Reading a minibinder's contacts on a Bet v I family protein, one mutation at a time

The starting design is a 64-residue minibinder that docks mainly through one face of its second helix. Its target is a Bet v I/Major latex protein domain-containing protein from the 50 kb inversion clade, and the sequence used may be one domain of it. The family takes its name from Bet v I, the major birch pollen allergen. Every structure and every effect on binding described here was computed by a structure prediction model, the effects from how it scores the interface; nothing was measured.

Target sequence: MGEESKAKWEGKFIVELAENSAEQVWPYIEDFCNIHKLIPLNICYKLEGMQGQPGLIRYCANTIKGDDADTETTIMNWAKEKLLSIDHVQRCLSYEIGENNMGFKSYVATMKVVAFNEDAEVGGCKIEWGFVSDPVEGWILQDLNSFIHSNLQVMAKNIEAACSEAT

Starting design: SREEMIEKIEELIEEIAKLDPKKRFLRYYLPLLEHMDDEKLKEILEVAEKRLEEVKKKKEEEKQ

Here is the predicted structure of the unmutated complex.
Amino acid sequence: MGEESKAKWEGKFIVELAENSAEQVWPYIEDFCNIHKLIPLNICYKLEGMQGQPGLIRYCANTIKGDDADTETTIMNWAKEKLLSIDHVQRCLSYEIGENNMGFKSYVATMKVVAFNEDAEVGGCKIEWGFVSDPVEGWILQDLNSFIHSNLQVMAKNIEAACSEAT
Amino acid sequence: SREEMIEKIEELIEEIAKLDPKKRFLRYYLPLLEHMDDEKLKEILEVAEKRLEEVKKKKEEEKQ
Repeated sequence: MGEESKAKWEGKFIVELAENSAEQVWPYIEDFCNIHKLIPLNICYKLEGMQGQPGLIRYCANTIKGDDADTETTIMNWAKEKLLSIDHVQRCLSYEIGENNMGFKSYVATMKVVAFNEDAEVGGCKIEWGFVSDPVEGWILQDLNSFIHSNLQVMAKNIEAACSEAT
Repeated sequence: SREEMIEKIEELIEEIAKLDPKKRFLRYYLPLLEHMDDEKLKEILEVAEKRLEEVKKKKEEEKQ
């Protein structure tokens, strides 16, 4: 039994990529274990499973230079994230955060790439990043909203840059 | 300057985290700062300053 009567936190954030099609953008989103190329994340690698299949788990971590013991790099925050579903036609995937040291207990997210015009692959697209989570101890909802939204903005800029270089 | 804002935000976040362990999650923003525009940095700076004042006030009330 969960503690289900407590209100869940929910958010949905959108960023537009005016000059990149959904077809150009989706490959970067679907590449689950390479998200460190899209957001400011030091470490990301496949921990378990097969690329493109539900059950794939990525290990994600950021580091910080330690002040308290020595100057060596130490792990600041980490999470194991499991791919729950992926649909290449709808360009949508979902994942959950499992083990982590960030206080997440029940976090599920959806990433979707939506063309501006479904009838044409010309023009831009948008990336939608939605989540549902139990409240994260020590945080307020605005903290999680800001964290996700900021990462999404960086992700879009990096995808745009990557698409330009690939041409 | 932008660099001065980022340095100040980093200092504030670390001070807050030392005074209130429940606020250690603020460190998760550190890797994002260099990717934010100046307006977002100003917003974060103002929020961090406010949070530090709140933590200091809470600490002073506990001494009384």

In the starting model, the binder's Phe25 lies against the target's Gly138, Trp139 and Asp143. Tyr28 sits among the target's Asn77, Met102, Trp139 and Phe147. Tyr29 rests on Ser146 and Phe147 and hydrogen-bonds to the backbone of Asp143. Further along the same helix, Leu32 meets the target's Pro40, Phe147, Ser150 and Asn151, and His35 meets Pro40 and Val154. From the binder's third helix, Arg51 forms a salt bridge with the target's Asp143. The patch being covered is thus mostly greasy and aromatic, with polar residues around it and one important negative charge. Each design below carries a single mutation and is compared with the parent sequence, meaning the best design so far. At first, that is the starting design.

Tyr28 is on the binder's second helix. Were the binder to carry Y28F, how would it fare against the target relative to the parent sequence?

Prediction: Likely worse than the parent sequence. Tyr28 touches the target's Asn77, Met102, Trp139 and Phe147, and Phe28 touches the same four. The ring keeps its place, so the plain difference is the missing hydroxyl. It probably matters in surroundings that include polar Asn77, although no hydrogen bond is seen here. The parent sequence is unchanged.

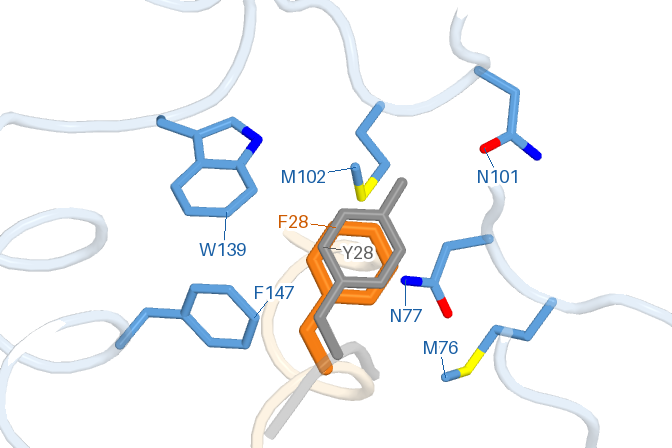
Close-up of Y28F, with the old side chain in gray, the new one in orange and target residues, including Asn77, Met102, Trp139 and Phe147, in blue. In every panel, a dashed line is a polar contact in that particular model; the text follows the consensus of the predictions, so the two can differ.

One position along the same helix is Tyr29. Should Y29F be considered a gain-of-binding variant?

Prediction: Yes, it is expected to gain binding. Tyr29 hydrogen-bonds to the backbone of the target's Asp143 and lies against Ser146 and Phe147. Phe29 gives up that hydrogen bond but keeps both neighbors and now rests against Asp143 as well. A purely nonpolar ring probably suits the contact with Phe147 better, enough to outweigh the lost bond. Y29F is carried forward, and the parent sequence is now the starting design with Y29F.

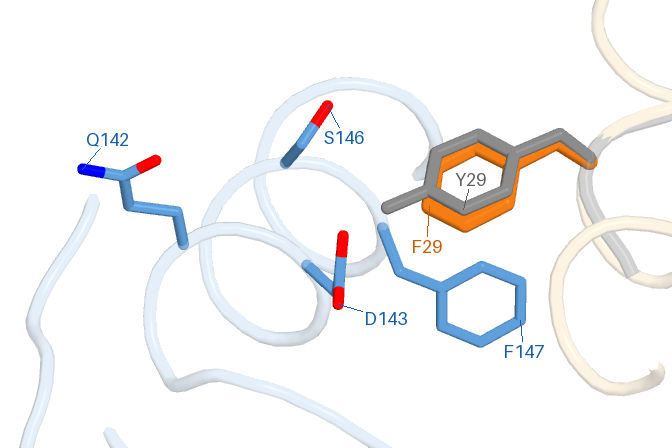
Close-up of Y29F, with the target's Asp143, Ser146 and Phe147 among the residues drawn.

Position 28 can be asked about again, now beside Phe29. Would you expect Y28F to help this binder engage the target?

Prediction: No, it should hinder engagement. In this parent, Tyr28 touches the target's Asn77, Met102, Trp139 and Phe147. Phe28 keeps three of these, loses Trp139 and picks up Asn62. Here the hydroxyl goes and an aromatic neighbor goes with it, and a new contact with a polar asparagine is probably poor payment for a nonpolar ring. Tyr28 stays.

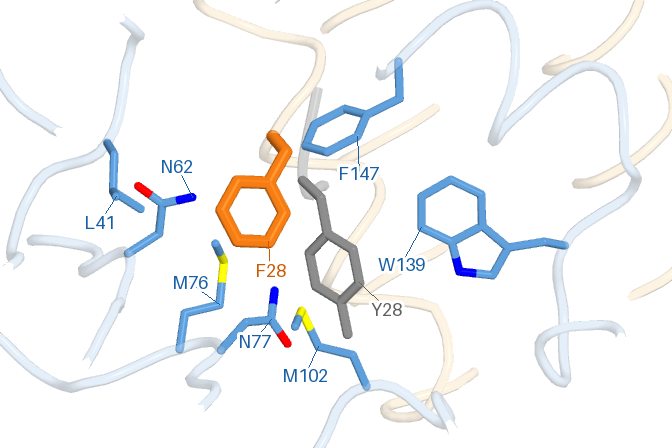
Close-up of Y28F in the design that carries Y29F, with the target's Asn62, Asn77, Met102 and Trp139 among the residues drawn.

Phe29 can be made much smaller and partly polar. If F29T were adopted, would it be worth keeping for binding purposes?

Prediction: No, binding is expected to decline with it. Phe29 covers the target's Asp143, Ser146 and Phe147, whereas Thr29 holds no lasting contact with any target residue. Threonine is probably just too small to fill the space the ring occupied. The parent sequence keeps Phe29.

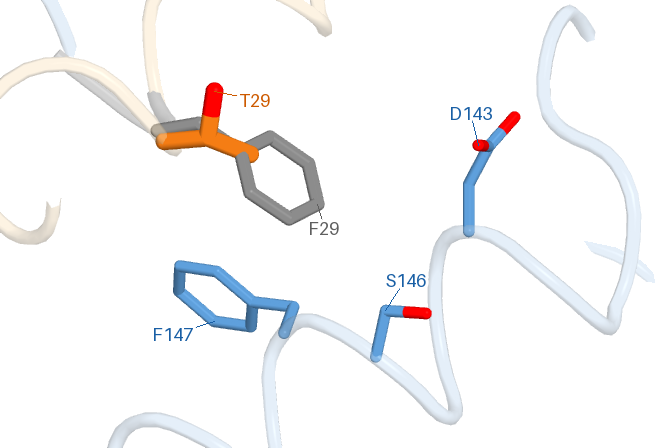
Close-up of F29T, with the target's Asp143, Ser146 and Phe147 drawn.

Lys23 lies in the loop just before the second helix. Were the binder to carry K23Q, how would it fare relative to the parent sequence?

Prediction: Likely worse than the parent sequence. Lys23 only grazes the target's Gly138, and Gln23 does the same, so the contacts do not explain the drop. The mutation does remove a positive charge, which may count for something, but nothing in the model ties that charge to a particular partner. Lys23 stays.

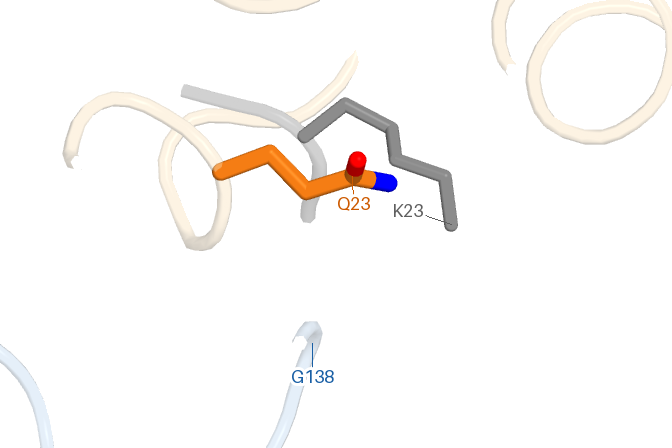
Close-up of K23Q, with the target's Gly138 drawn.

Arg51 is the binder's contact from its third helix. Should R51L be considered a gain-of-binding variant?

Prediction: No, it is expected to lose binding, and by a large margin. Arg51 makes a salt bridge with the target's Asp143. Leucine has no charge to offer in return, and with Leu51 the model no longer settles on a dependable way to dock the binder. The likely reason is that Asp143 loses its charged partner. The parent sequence is unchanged.

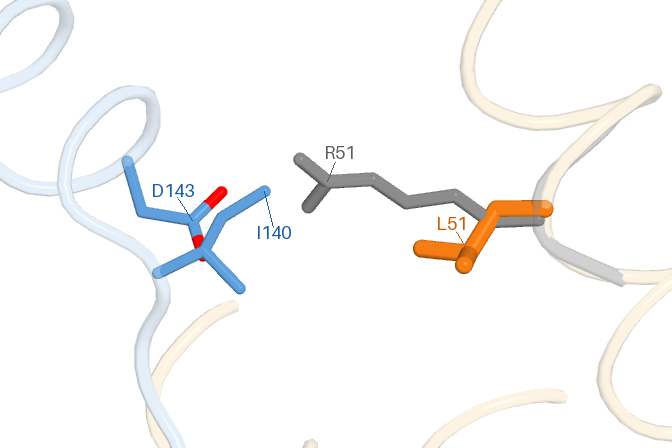
Close-up of R51L, with the variant laid onto the earlier design's pose and the target's Ile140 and Asp143 drawn.

Phe25 stands near the start of the second helix. Would you expect F25L to help this binder engage the target?

Prediction: No, it should hinder engagement. Phe25 touches the target's Gly138, Trp139 and Asp143. Leu25 still reaches Gly138 and Trp139 but no longer Asp143. Leucine is nonpolar too, so greasiness alone does not seem to be enough; the smaller, non-aromatic side chain probably covers less of the target. Phe25 stays.

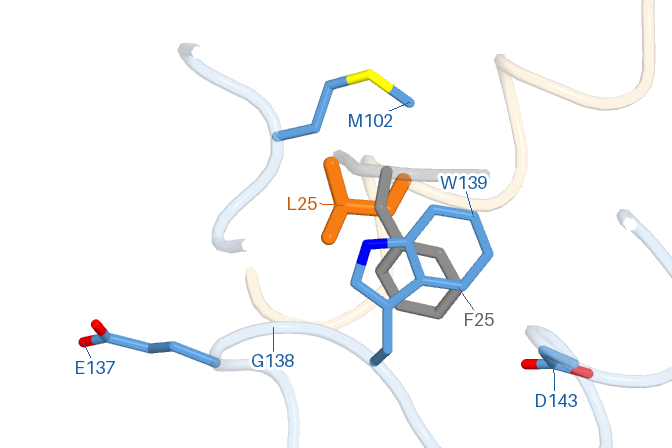
Close-up of F25L, with the target's Gly138, Trp139 and Asp143 among the residues drawn.

Leu32 lies near the middle of the binding face of the second helix. If L32E were adopted, would it be worth keeping for binding purposes?

Prediction: No, binding is expected to fall sharply. Leu32 nestles among the target's Pro40, Phe147, Ser150 and Asn151. With Glu32, the predicted docking is no longer reliable. A negative charge is probably costly where a nonpolar side chain had been resting on proline and phenylalanine. Leu32 stays.

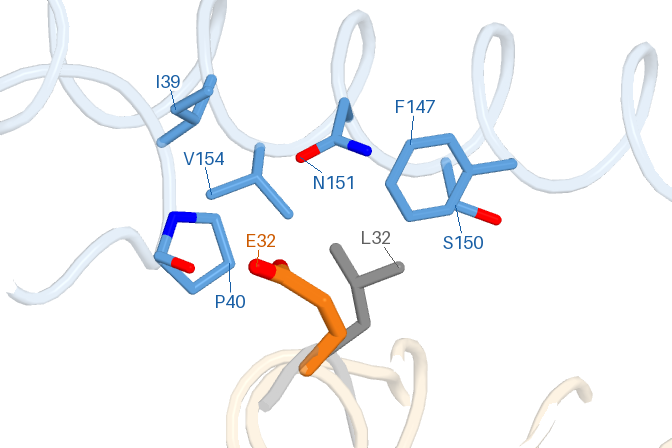
Close-up of L32E, with the variant laid onto the earlier design's pose and the target's Pro40, Phe147, Ser150 and Asn151 among the residues drawn.

Threonine at position 29 was both small and partly polar; leucine is larger and fully nonpolar. Were the binder to carry F29L, how would it fare relative to the parent sequence?

Prediction: Likely worse than the parent sequence. Phe29 lies firmly against the target's Asp143, Ser146 and Phe147. Leu29 makes only light contact with Ser146 and Phe147 and none with Asp143, while the binder's Leu32 also loses its hold on Phe147. The flat aromatic ring seems to be what this spot rewards, beyond being nonpolar. Phe29 stays.

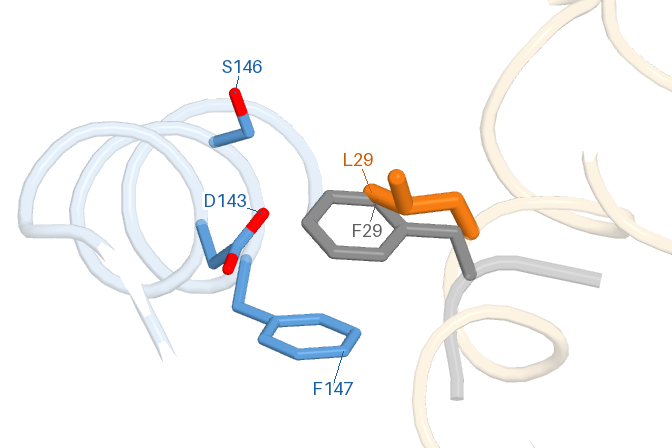
Close-up of F29L, with the target's Asp143, Ser146 and Phe147 drawn.

Position 51 might instead take a large aromatic side chain. Should R51W be considered a gain-of-binding variant?

Prediction: No, it is expected to lose binding heavily. Arg51 pairs with the target's Asp143 through a salt bridge, and tryptophan, though bulky, carries no charge to replace it. As with leucine, the model finds no trustworthy docking. Size does not rescue this position, which again points to the positive charge. Arg51 stays.

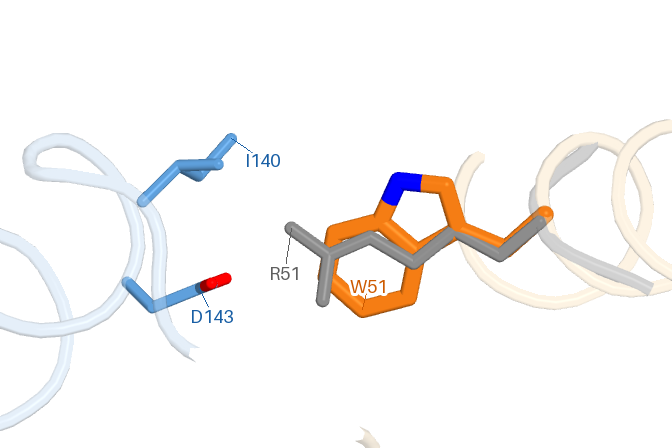
Close-up of R51W, with the variant laid onto the earlier design's pose and the target's Ile140 and Asp143 drawn.

A positive charge could also be placed at position 25, in a region where Phe25 already meets an aspartate. Would you expect F25R to help this binder engage the target?

Prediction: No, it should hinder engagement. Phe25 contacts the target's Gly138, Trp139 and Asp143. Arg25 turns to other partners: it hydrogen-bonds to the backbone of Met102 and touches Met102, Gly103 and Trp139, leaving Gly138 and Asp143 behind. The new hydrogen bond probably does not make up for the aromatic ring. Phe25 stays.

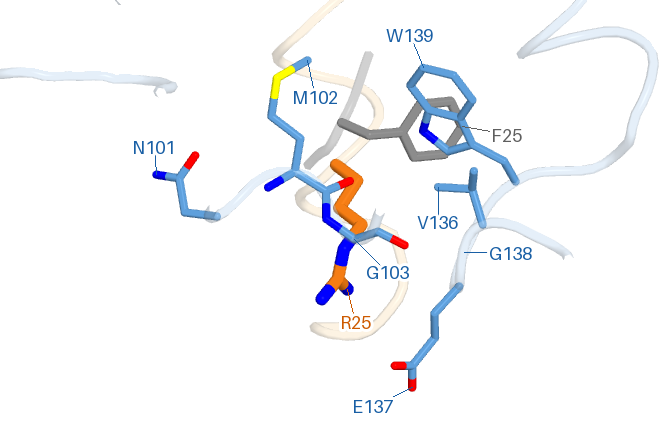
Close-up of F25R, with the target's Met102, Gly103, Gly138 and Trp139 among the residues drawn.

Met36 is in the loop that follows the second helix. If M36H were adopted, would it be worth keeping for binding purposes?

Prediction: Yes, binding is expected to improve with it. The contacts give no reason why: Met36 makes only a glancing contact with the target's Ser150, and so does His36. Histidine is more polar than methionine, but whether that is the cause remains open. M36H is carried forward, so the parent sequence is now the starting design with Y29F+M36H.

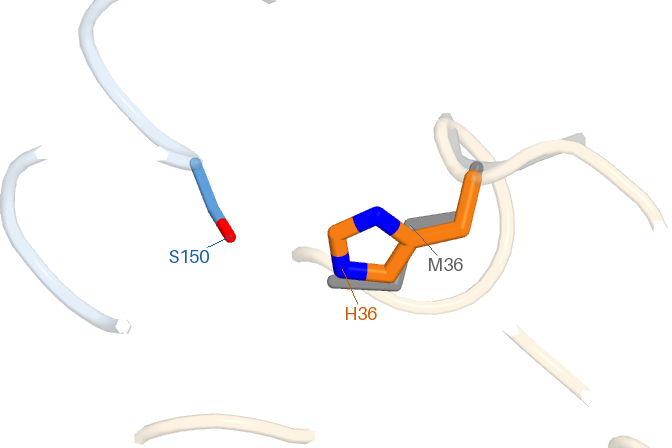
Close-up of M36H, with the target's Ser150 drawn.

In this new parent, what happens if position 28 loses its ring altogether? Were the binder to carry Y28P, how would it fare relative to the parent sequence?

Prediction: Likely far worse than the parent sequence. Tyr28 now touches the target's Met76, Asn77, Met102 and Trp139 and hydrogen-bonds to the backbone of Asn101. With Pro28, no docking can be relied on. Proline lacks the aromatic ring and the hydroxyl, and it is also poorly suited to the middle of a helix, so either loss of contact or a disturbed helix could be to blame. Tyr28 stays.

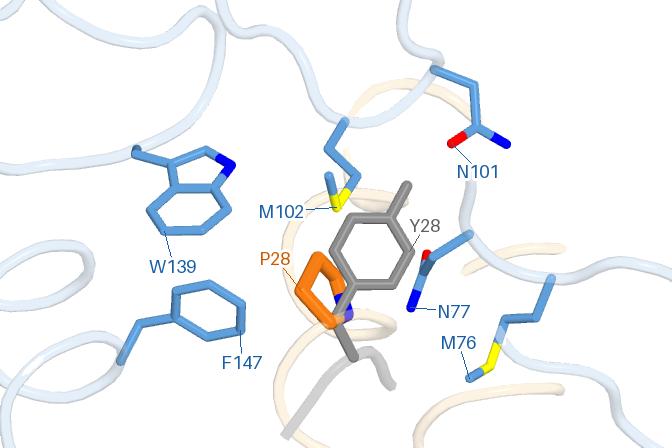
Close-up of Y28P, with the target's Met76, Asn77, Asn101, Met102 and Trp139 among the residues drawn.

The gentler change at position 28 can be put to this parent too. Should Y28F be considered a gain-of-binding variant?

Prediction: No, it is expected to lose binding, this time by a wide margin. Tyr28's hydrogen bond to the backbone of the target's Asn101 disappears, as does its contact with Met76. Phe28 keeps Asn77, Met102 and Trp139 and gains Phe147. Nearby, the binder's Arg27 moves onto Met76, while its Phe29 loses Trp139. The missing hydroxyl is the likeliest root of the loss, since phenylalanine cannot make that hydrogen bond. The parent sequence is unchanged.

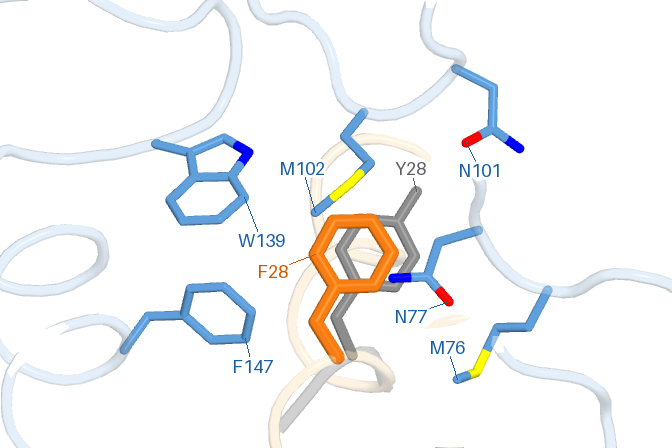
Close-up of Y28F in the design that carries Y29F+M36H, with the target's Met76, Asn77, Asn101 and Phe147 among the residues drawn.

Pro31 is in the second helix, beside the main contact residues. Would you expect P31Y to help this binder engage the target?

Prediction: No, it should hinder engagement severely. Pro31 merely brushes the target's Pro40 and Asn62. Tyr31 does far more on its own account, touching Asn62 and Met76 and hydrogen-bonding to the backbone of Thr63. Yet the binder's Tyr28 loses Met76 and its Phe29 loses Trp139. The bulky newcomer probably gains its contacts at the expense of better-placed neighbors. Pro31 stays.

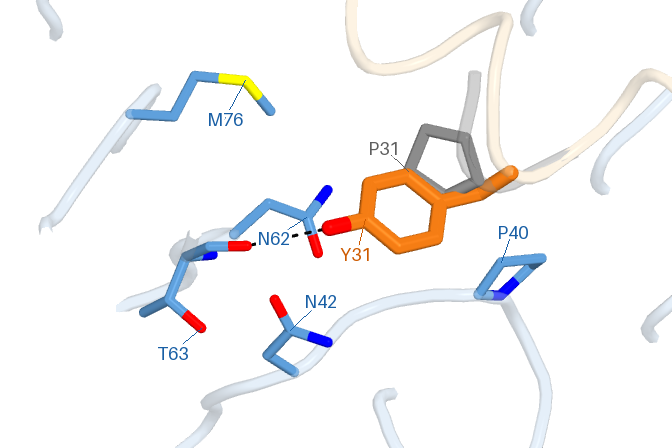
Close-up of P31Y, with the target's Pro40, Asn62, Thr63 and Met76 among the residues drawn.

Leucine at position 29 can be tried again, now alongside His36. If F29L were adopted, would it be worth keeping for binding purposes?

Prediction: No, binding is expected to drop a long way. In this parent, Phe29 touches the target's Trp139 as well as Asp143, Ser146 and Phe147. With Leu29, the model cannot place the binder dependably. Losing the aromatic ring is again the likely cause, at a position where it now has another aromatic neighbor. Phe29 stays.

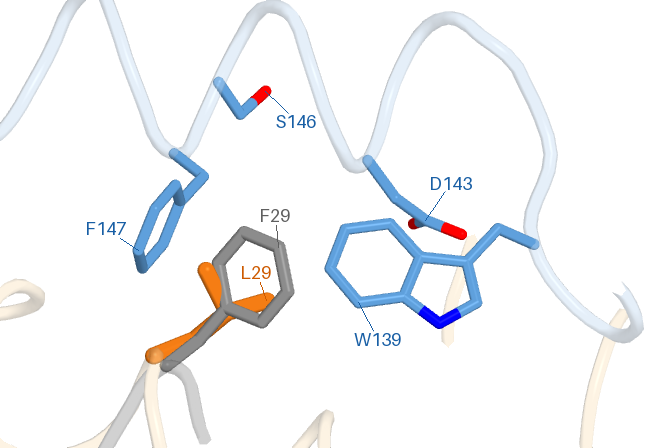
Close-up of F29L in the design that carries Y29F+M36H, with the target's Trp139, Asp143, Ser146 and Phe147 drawn.

Arg27 sits in the second helix, at the edge of the contact area. Were the binder to carry R27I, how would it fare relative to the parent sequence?

Prediction: Likely far worse than the parent sequence. Arg27 has only a faint contact with the target's Met76, yet with Ile27 the docking is no longer predicted with any assurance. So slight a contact cannot account for so large a loss. Removing a positive charge may contribute, but that is a guess. Arg27 stays.

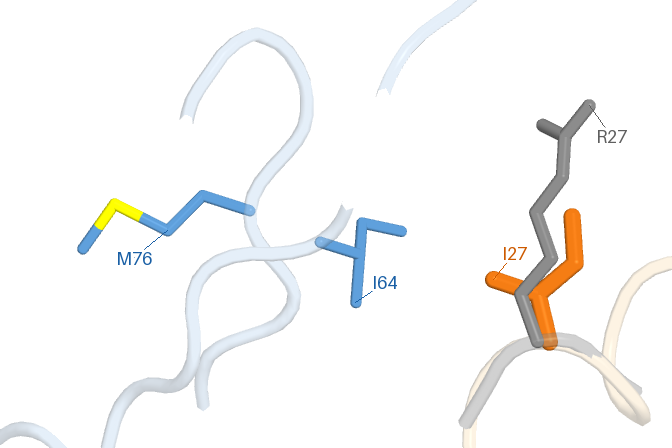
Close-up of R27I, with the target's Ile64 and Met76 drawn.

Leucine and arginine at position 25 both gave up the aromatic ring; tyrosine keeps it and adds a hydroxyl. Should F25Y be considered a gain-of-binding variant?

Prediction: Yes, it is expected to gain binding. Phe25 touches the target's Gly138, Trp139 and Asp143. Tyr25 keeps all three and adds a hydrogen bond to Asp143. The likely benefit is a polar group gained beside a charged residue with no aromatic contact given up. F25Y is carried forward.

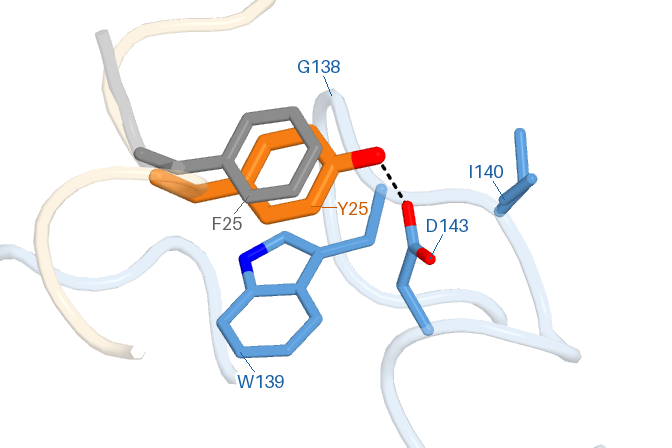
Close-up of F25Y, with the target's Gly138, Trp139, Ile140 and Asp143 drawn.

The best design overall is therefore the starting design with F25Y+Y29F+M36H. It is predicted to bind far better than the starting design, and its docking is modeled with confidence.

Final design: SREEMIEKIEELIEEIAKLDPKKRYLRYFLPLLEHHDDEKLKEILEVAEKRLEEVKKKKEEEKQ

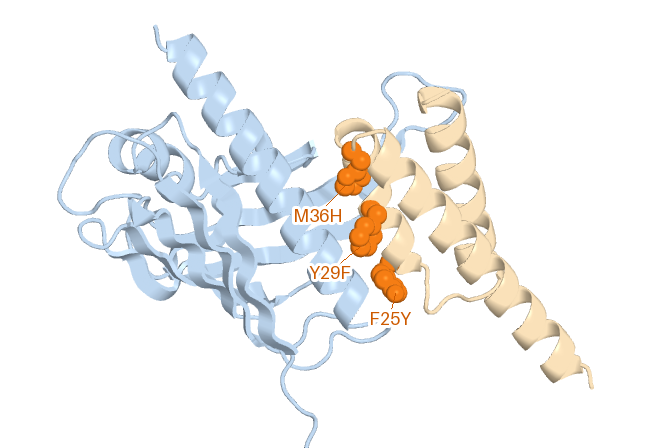
The whole final complex, with the target in pale blue, the binder in pale orange and the side chains that differ from the starting design shown as orange spheres.

What does this target want from a binder? The predictions favor an aromatic, mostly nonpolar face on the second helix, with polar groups only at particular points. At position 25, they favor an aromatic ring with a hydroxyl: tyrosine keeps the contacts with the target's Gly138 and Trp139 and hydrogen-bonds to Asp143, while leucine and arginine both fall short of phenylalanine. At position 28, they favor tyrosine. Phenylalanine is predicted to be worse in all three parents tried, and proline far worse. Position 29 asks for the opposite refinement: phenylalanine is preferred to tyrosine, threonine and leucine, against a surface that includes the target's Phe147. A hydroxyl is therefore not good or bad in itself; its value depends on what it faces.

Position 32 appears to need a nonpolar side chain against the target's Pro40 and Phe147, though glutamate is the only alternative tested. Position 51 appears to need arginine's positive charge opposite Asp143, since neither leucine nor tryptophan can stand in for it. His35 meets Pro40 and Val154 in the final model, but no replacement was tried, so its importance is unknown.

Some lessons rest on less. The predictions favor keeping Lys23, Arg27 and Pro31 and having histidine at position 36, but direct contacts do not explain the results at 23, 27 or 36, and each of these four positions saw only one substitution. What to avoid is clearer: a negative charge at position 32, loss of the positive charge at 51, loss of the aromatic ring at 25, 28 or 29, and bulk at 31 that disturbs its neighbors. Tyr31 and Arg25 also show that new contacts are not a gain in themselves; what matters is what the rest of the interface gives up for them.